The target is an L,D-transpeptidase catalytic domain protein from Mycobacteriales.

Target sequence: MHGLTTGFETGDVVRAVASISAHTFTVSINDEVVRTMPASMGKPSRPTPIGSFTALSKERTVTFDSRTIGIPLSSPEGYLIQGQYAVRVTWSGVYVHSAPWSVDSQGYANVSHGCINLSPDNAAWYFDTVHIGDPIIVQA

Starting minibinder sequence: QDVDKLGIKNPRLRRRAQRQLREYYRILPPAGRRLLRERARRAVRTAGSDEARFDAFRRVAGEFDPV

Computed backbone of the complex, before any changes:
């Protein structure tokens, strides 16, 4: 930020760091780490993009539809699901979200199609904590 | 039912596997569920412990993650 706070707020600055190699999503409030969460990010063939991002939107429920990326629902890889506690990272469709299906991979392996997968409790906490415009850093 | 075919005896690991399988079934189409079952059963055959069977199941199931 070029000397600007997110939205010129007087409140807390919430910064998240996703570590692909450590399989963690670490949240700091005003530079103090308050929570380190097990995470599962994109598999090697569909990596989560590395870079400096911001929370672009917050959607309590979002529809993930495989047809939007060319995978028919009849395919074994097809899906039509409701994502919960979703925080958008990219306009191309990378989110931080609740992923109860991958909780046993979170902290151990990157298995998603690019999204940052958190446990339901951790995703809800981050959703309730983050403001639109807050930094989300994805690193190796 | 389907968790029984994974050969996991430890009650805690078995309950975790059953919960995870149900979560995948909620998001996978019928063809995906069948493929997951087949690959998971195959992967656990070479495992020598309940922890190894659970880990093999987890690795296979992760290949089915949608997003």
């Amino acid at each position: 930020m070029h000397g600007l706070t997110t939205g010129f707020e007087t409140g807390d600055v919430v910064r998240a760091v996703a570590s692909i190699s450590a399989h963690t999503f670490t949240v700091s409030i005003n530079d103090e780490v308050v929570r380190t969460m097990p995470a599962s990010m994109g598999k090697p063939s569909r990596p989560t993009p590395i870079g400096s991002f911001t929370a672009l939107s917050k959607e309590r429920t979002v529809t993930f539809d495989s047809r939007t990326i060319g995978i028919p629902l009849s395919s074994p890889e097809g899906y039509l699901i409701q994502g919960q506690y979703a925080v958008r990272v990219t306009w191309s469709g990378v989110y931080v979200h609740s992923a109860p299906w991958s909780v046993d991979s979170q902290g151990y392996a990157n298995v998603s199609h690019g999204c940052i997968n958190l446990s339901p409790d951790n995703a809800a906490w981050y959703f309730d904590t983050v403001h639109i415009g807050d930094p989300i850093i994805v690193q190796a | 039912q389907d968790v029984d075919k994974l050969g996991i005896k430890n009650p805690r690991l078995r309950r975790r596997a059953q919960r995870q399988l149900r979560e995948y079934y909620r998001i996978l189409p019928p063809a995906g569920r069948r493929l997951l079952r087949e690959r998971a059963r195959r992967a656990v055959r070479t495992a020598g412990s309940d922890e190894a069977r659970f880990d093999a199941f987890r690795r296979v199931a992760g290949e089915f993650d949608p997003v």

All structures and binding outcomes described here are computed predictions, not measurements.

The first round makes the swap P66->E in the binder's C-terminal tail. The proline rests against target Y79, I81 and W101, and its backbone hydrogen-bonds to target H113. Carrying P66->E, the binder is predicted to attach far less firmly. It no longer settles into a reliable position, so new contacts cannot be assigned. A flexible, charged side chain probably suits this nonpolar patch much less than a rigid ring does. The starting design is retained.

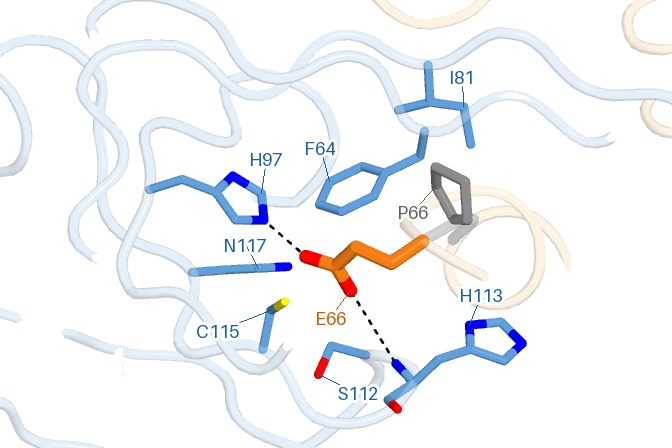
P66->E near target I81, H97 and H113, with the old side chain in gray, the new one in orange and target residues in blue. Here and below, any dashes link polar atoms that lie close in one sampled model; a bond that most other predictions lack is treated as absent in the text.

The next swap is P29->N, at a binder loop proline that lies against target G78. Following it, the binder is expected to bind more strongly. The asparagine hydrogen-bonds to the backbone of target L73 and S75. Its amide can donate hydrogen bonds, which proline cannot, and this likely suits the exposed target loop. This becomes the best design so far.

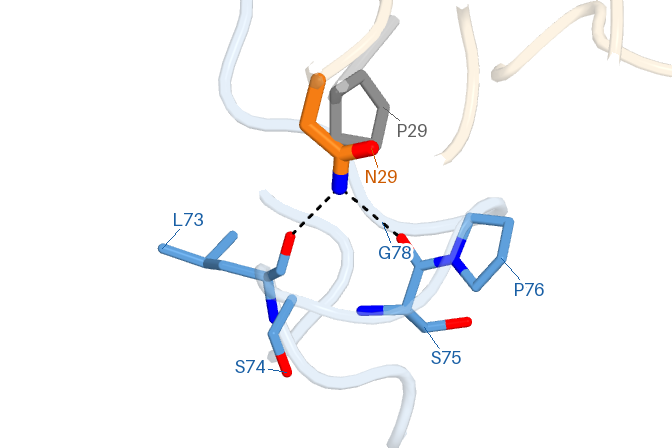
P29->N beside target L73, S75 and G78.

The swap L28->E alters the neighboring binder loop residue, which only grazes target P76. In the model, it appears to impair binding. The glutamate finds no lasting partner, and although some contacts form elsewhere, binder Q20 and Y24 lose their hydrogen bonds to the backbone of target W101. The leucine may help position the preceding helix, and it stays.

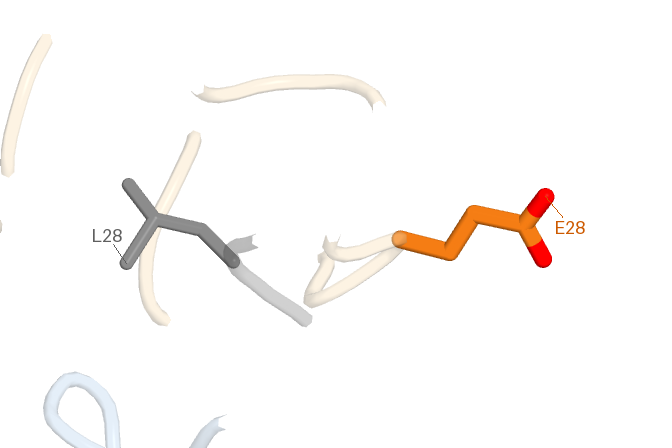
L28->E, with the old binder laid onto the new pose and no target residue close enough to draw.

In the binder's fourth helix, F54->Y adds a hydroxyl to a ring that leans on target D104. With tyrosine here, the binder is predicted to attach less firmly. The new side chain does hydrogen-bond to target D104, but that bond may not repay the cost of stripping water from both polar groups. The swap is dropped.

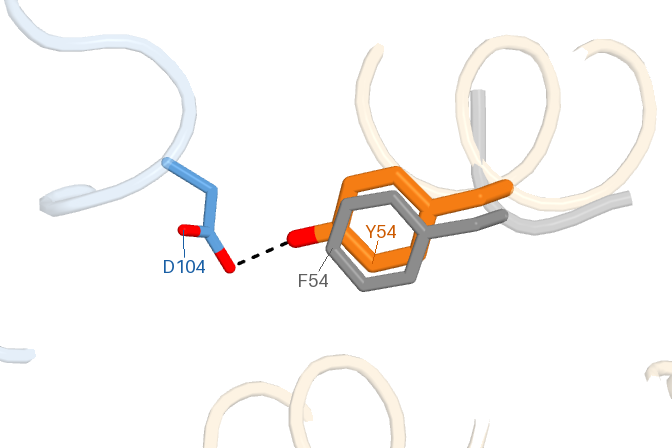
F54->Y beside target D104.

The swap P66->Y returns to the tail proline that sits against target Y79, I81 and W101. Following it, computed binding is weaker. The tyrosine meets target P76, E77, Y79 and H113, while binder V67 shifts onto target I81 and W101 and loses its backbone bond to target C115. Taken with the glutamate result, this suggests that proline holds the tail in a shape that fits. Proline remains.

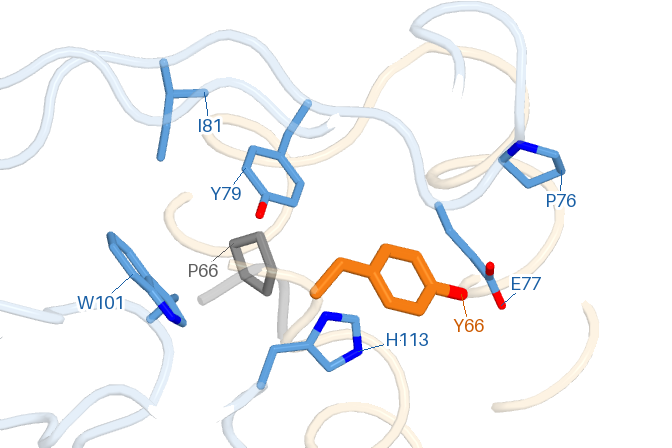
P66->Y among target P76, E77, Y79, I81, W101 and H113.

Next, V67->R changes the binder's terminal residue, which touches target F64, Y79, H97 and C115 and pairs backbone to backbone with target H113 and C115. As modeled, the swap impairs binding. Arginine keeps the backbone pairing and reaches the backbone of target G93, but contact with target H97 is lost, as are the contacts of binder Q20. A long, charged chain probably fits this largely aromatic pocket less well than valine, which is kept.

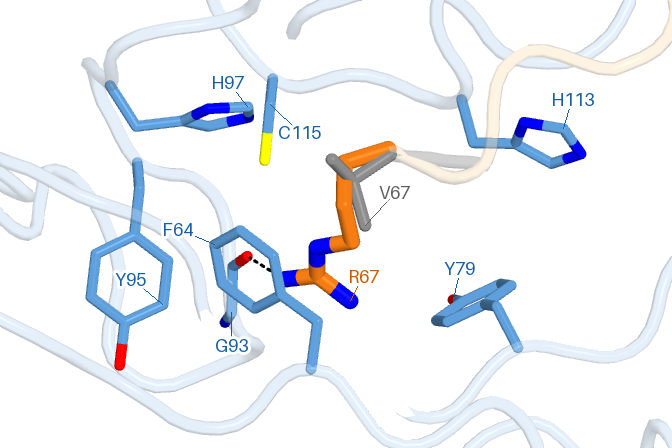
V67->R among target F64, Y79, G93, H97 and C115.

In the binder's third helix, A31->E replaces an alanine that touches target P76. Carrying it, the binder is expected to attach with about equal firmness. Glutamate keeps the same contact, and a salt bridge appears between binder R19 and target D104 without evident benefit. The new carboxylate may simply remain in water. The best design so far is unchanged.

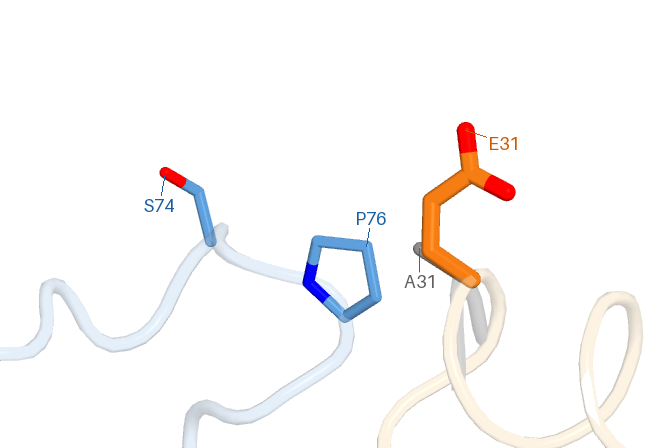
A31->E near target S74 and P76.

One residue along, G32->A adds a methyl group where the binder only brushes target P76. Following this swap, the binder is predicted to bind more strongly. Alanine itself still makes little contact. Elsewhere, hydrogen bonds form between binder N29 and the backbone of target G78, and between the backbone of binder E63 and target K43, while binder Y24 and P66 give up some contacts. Alanine favors a helix more than glycine does, so the gain may come from a steadier third helix. The swap joins P29->N in the best design so far.

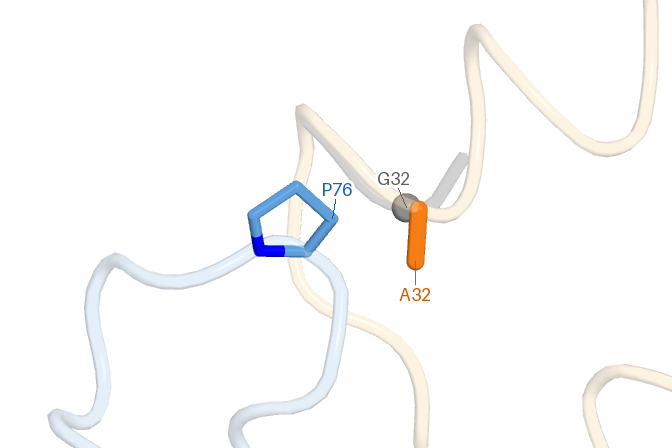
G32->A near target P76.

The swap A31->L places a larger nonpolar side chain where the binder's alanine meets target P76. It appears to leave modeled binding essentially unaffected. Leucine touches the same proline and nothing more. Since alanine, glutamate and leucine fare alike, this position probably lies at the rim of the interface. Alanine stays.

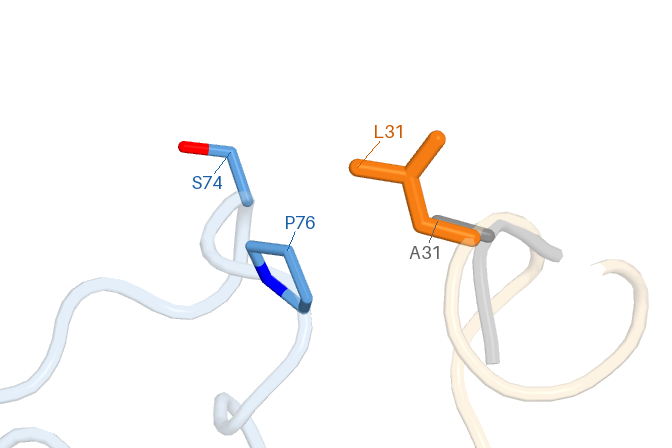
A31->L near target S74 and P76.

In the binder's second helix, R16->E reverses the charge of a residue that forms a salt bridge with target D104. Carrying it, the binder is predicted to attach far less firmly. The resulting complex is too uncertain for its contacts to be read. The likely cause is that attraction to the target's aspartate becomes repulsion. Arginine is retained.

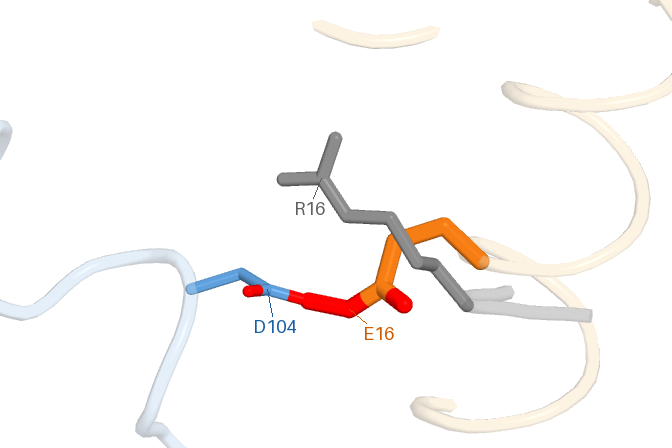
R16->E beside target D104.

At the end of the same helix, I27->M replaces an isoleucine nestled against target I81 and W101. Following the swap, predicted binding is much weaker. Methionine touches the same residues, and binder N29 loses its bond to target G78, while binder A32 and P66 gain contacts. These shifts hardly explain so large a loss, though the stiffer, branched isoleucine may fit more snugly. The swap is discarded.

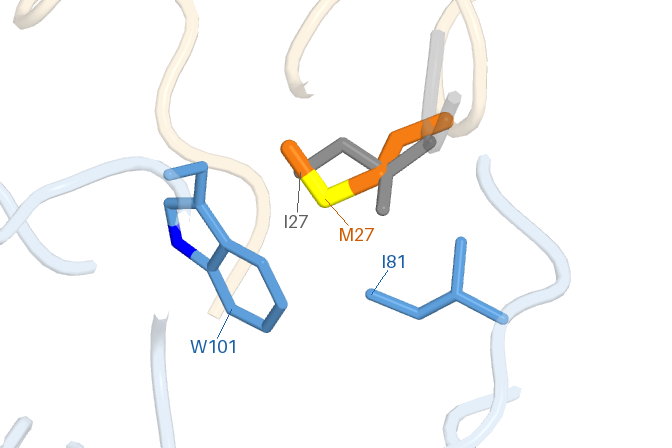
I27->M against target I81 and W101.

Also in the second helix, E23->K reverses the charge of a binder residue lying along target P100 and W101. In the model, this appears to impair binding severely. Lysine keeps both partners, so the contacts do not account for the result. One possibility is that another positive charge is unwelcome on a helix already rich in arginine. Glutamate stays.

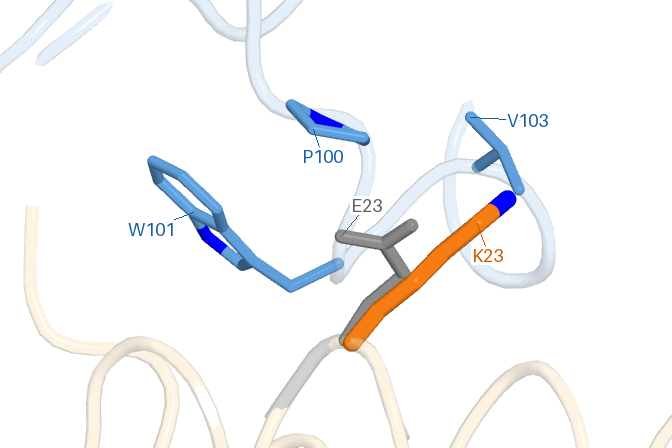
E23->K near target P100, W101 and V103.

The swap F54->I revisits the binder ring that leans on target D104. With isoleucine here, the binder is expected to attach far less firmly. The shorter side chain makes no consistent contact with the target. Together with the tyrosine result, this suggests that the site favors the reach of an aromatic ring without an added polar tip. Phenylalanine is kept.

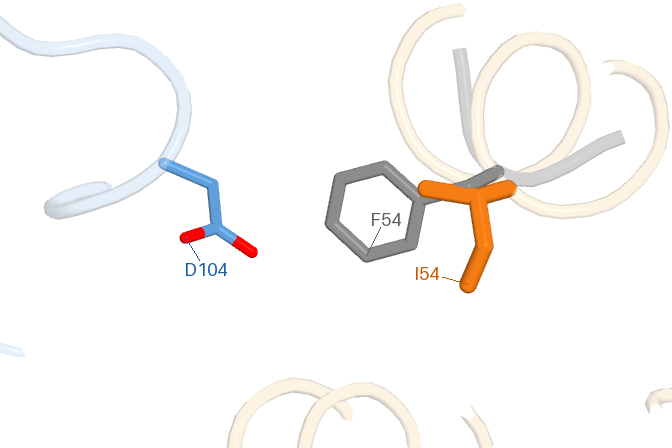
F54->I near target D104.

Back in the tail, D65->I replaces a binder aspartate that hydrogen-bonds to target W101 and N117, touches target V111 and S112, and bonds through its backbone to target H113. Following the swap, computed binding is far weaker. Isoleucine touches target W101 and V111 and its backbone bonds to target K43, but the aspartate's hydrogen bonds are gone. Binder V67 also loses its backbone pairing with target H113 and C115. The aspartate, which stays, probably keeps the whole tail aligned.

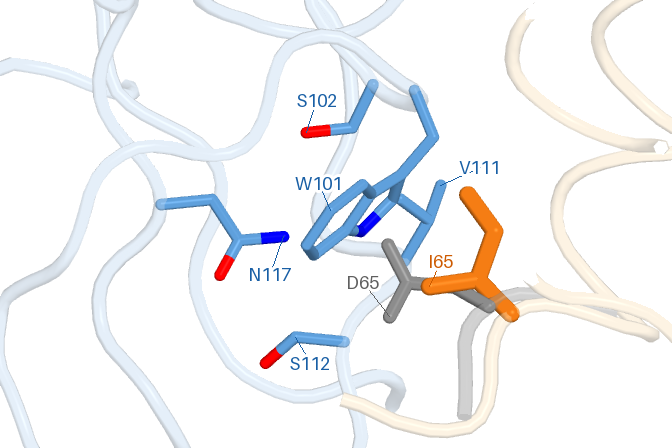
D65->I among target W101, V111, S112 and N117.

The swap Q20->A shortens a residue in the binder's second helix that, in the best design so far, only skims target W101 and D104. As modeled, it appears to enhance binding greatly. Alanine has equally little contact, and the only addition is that binder P66 meets target I81 again, which leaves the size of the gain unexplained. Removing a flexible polar group with no firm partner may let the helix settle better. The swap is carried forward.

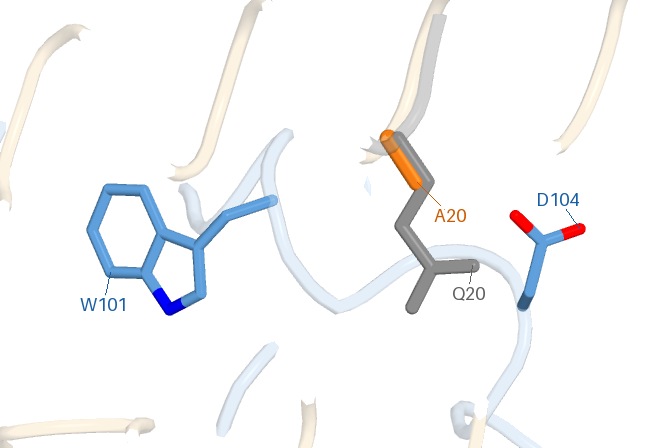
Q20->A near target W101 and D104.

The swap V67->S puts a small polar residue at the binder's terminus, where valine now touches target F64 and Y79 and pairs with the backbone of target H113 and C115. Carrying it, the binder is predicted to attach less firmly. Serine keeps the pairing and hydrogen-bonds to target H97, but loses target Y79, and binder E63 lets go of target K43. As with arginine, a new hydrogen bond seems not to make up for valine's compact nonpolar fit. Valine remains.

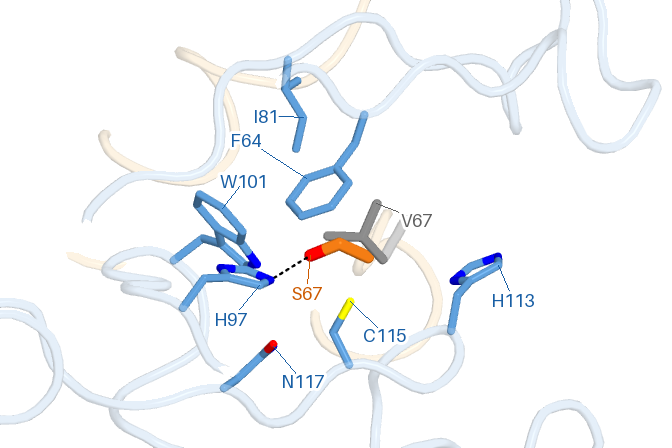
V67->S among target F64, H97, H113 and C115.

The best design overall combines P29->N, G32->A and Q20->A. Its interface is modeled with confidence, and it is predicted to bind far better than the starting design.

Final sequence: QDVDKLGIKNPRLRRRAQRALREYYRILNPAARRLLRERARRAVRTAGSDEARFDAFRRVAGEFDPV

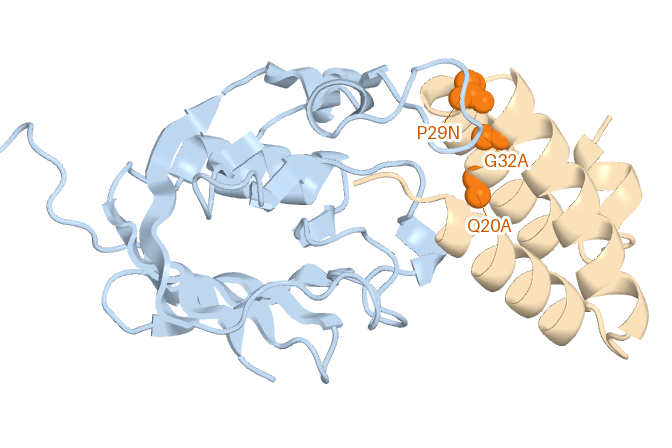
The whole final complex, with the target in pale blue, the binder in pale orange and the side chains that differ from the start as orange spheres.

Against this target, the predictions favor a closely fitted binder tail: D65 to hydrogen-bond with target W101, a rigid P66 against target Y79 and I81, and a compact, nonpolar V67 whose backbone pairs with target H113 and C115. On the binder's helices, they favor branched I27 and acidic E23 beside target W101, with positive R16 and the plain aromatic ring of F54 at target D104. They also favor a hydrogen-bond donor such as asparagine at binder position 29, facing the backbone of the target loop from L73 to G78, and small, helix-forming alanines at binder positions 20 and 32. Binder position 31 tolerates varied side chains.

The changes to avoid in the binder, by the same predictions, are charge reversal at 16 or 23, glutamate at 28, methionine at 27, and the replacements tried at 54 and in the tail. An added hydrogen bond is not enough on its own: it accompanies a predicted gain at binder position 29, but losses at 54 and 67.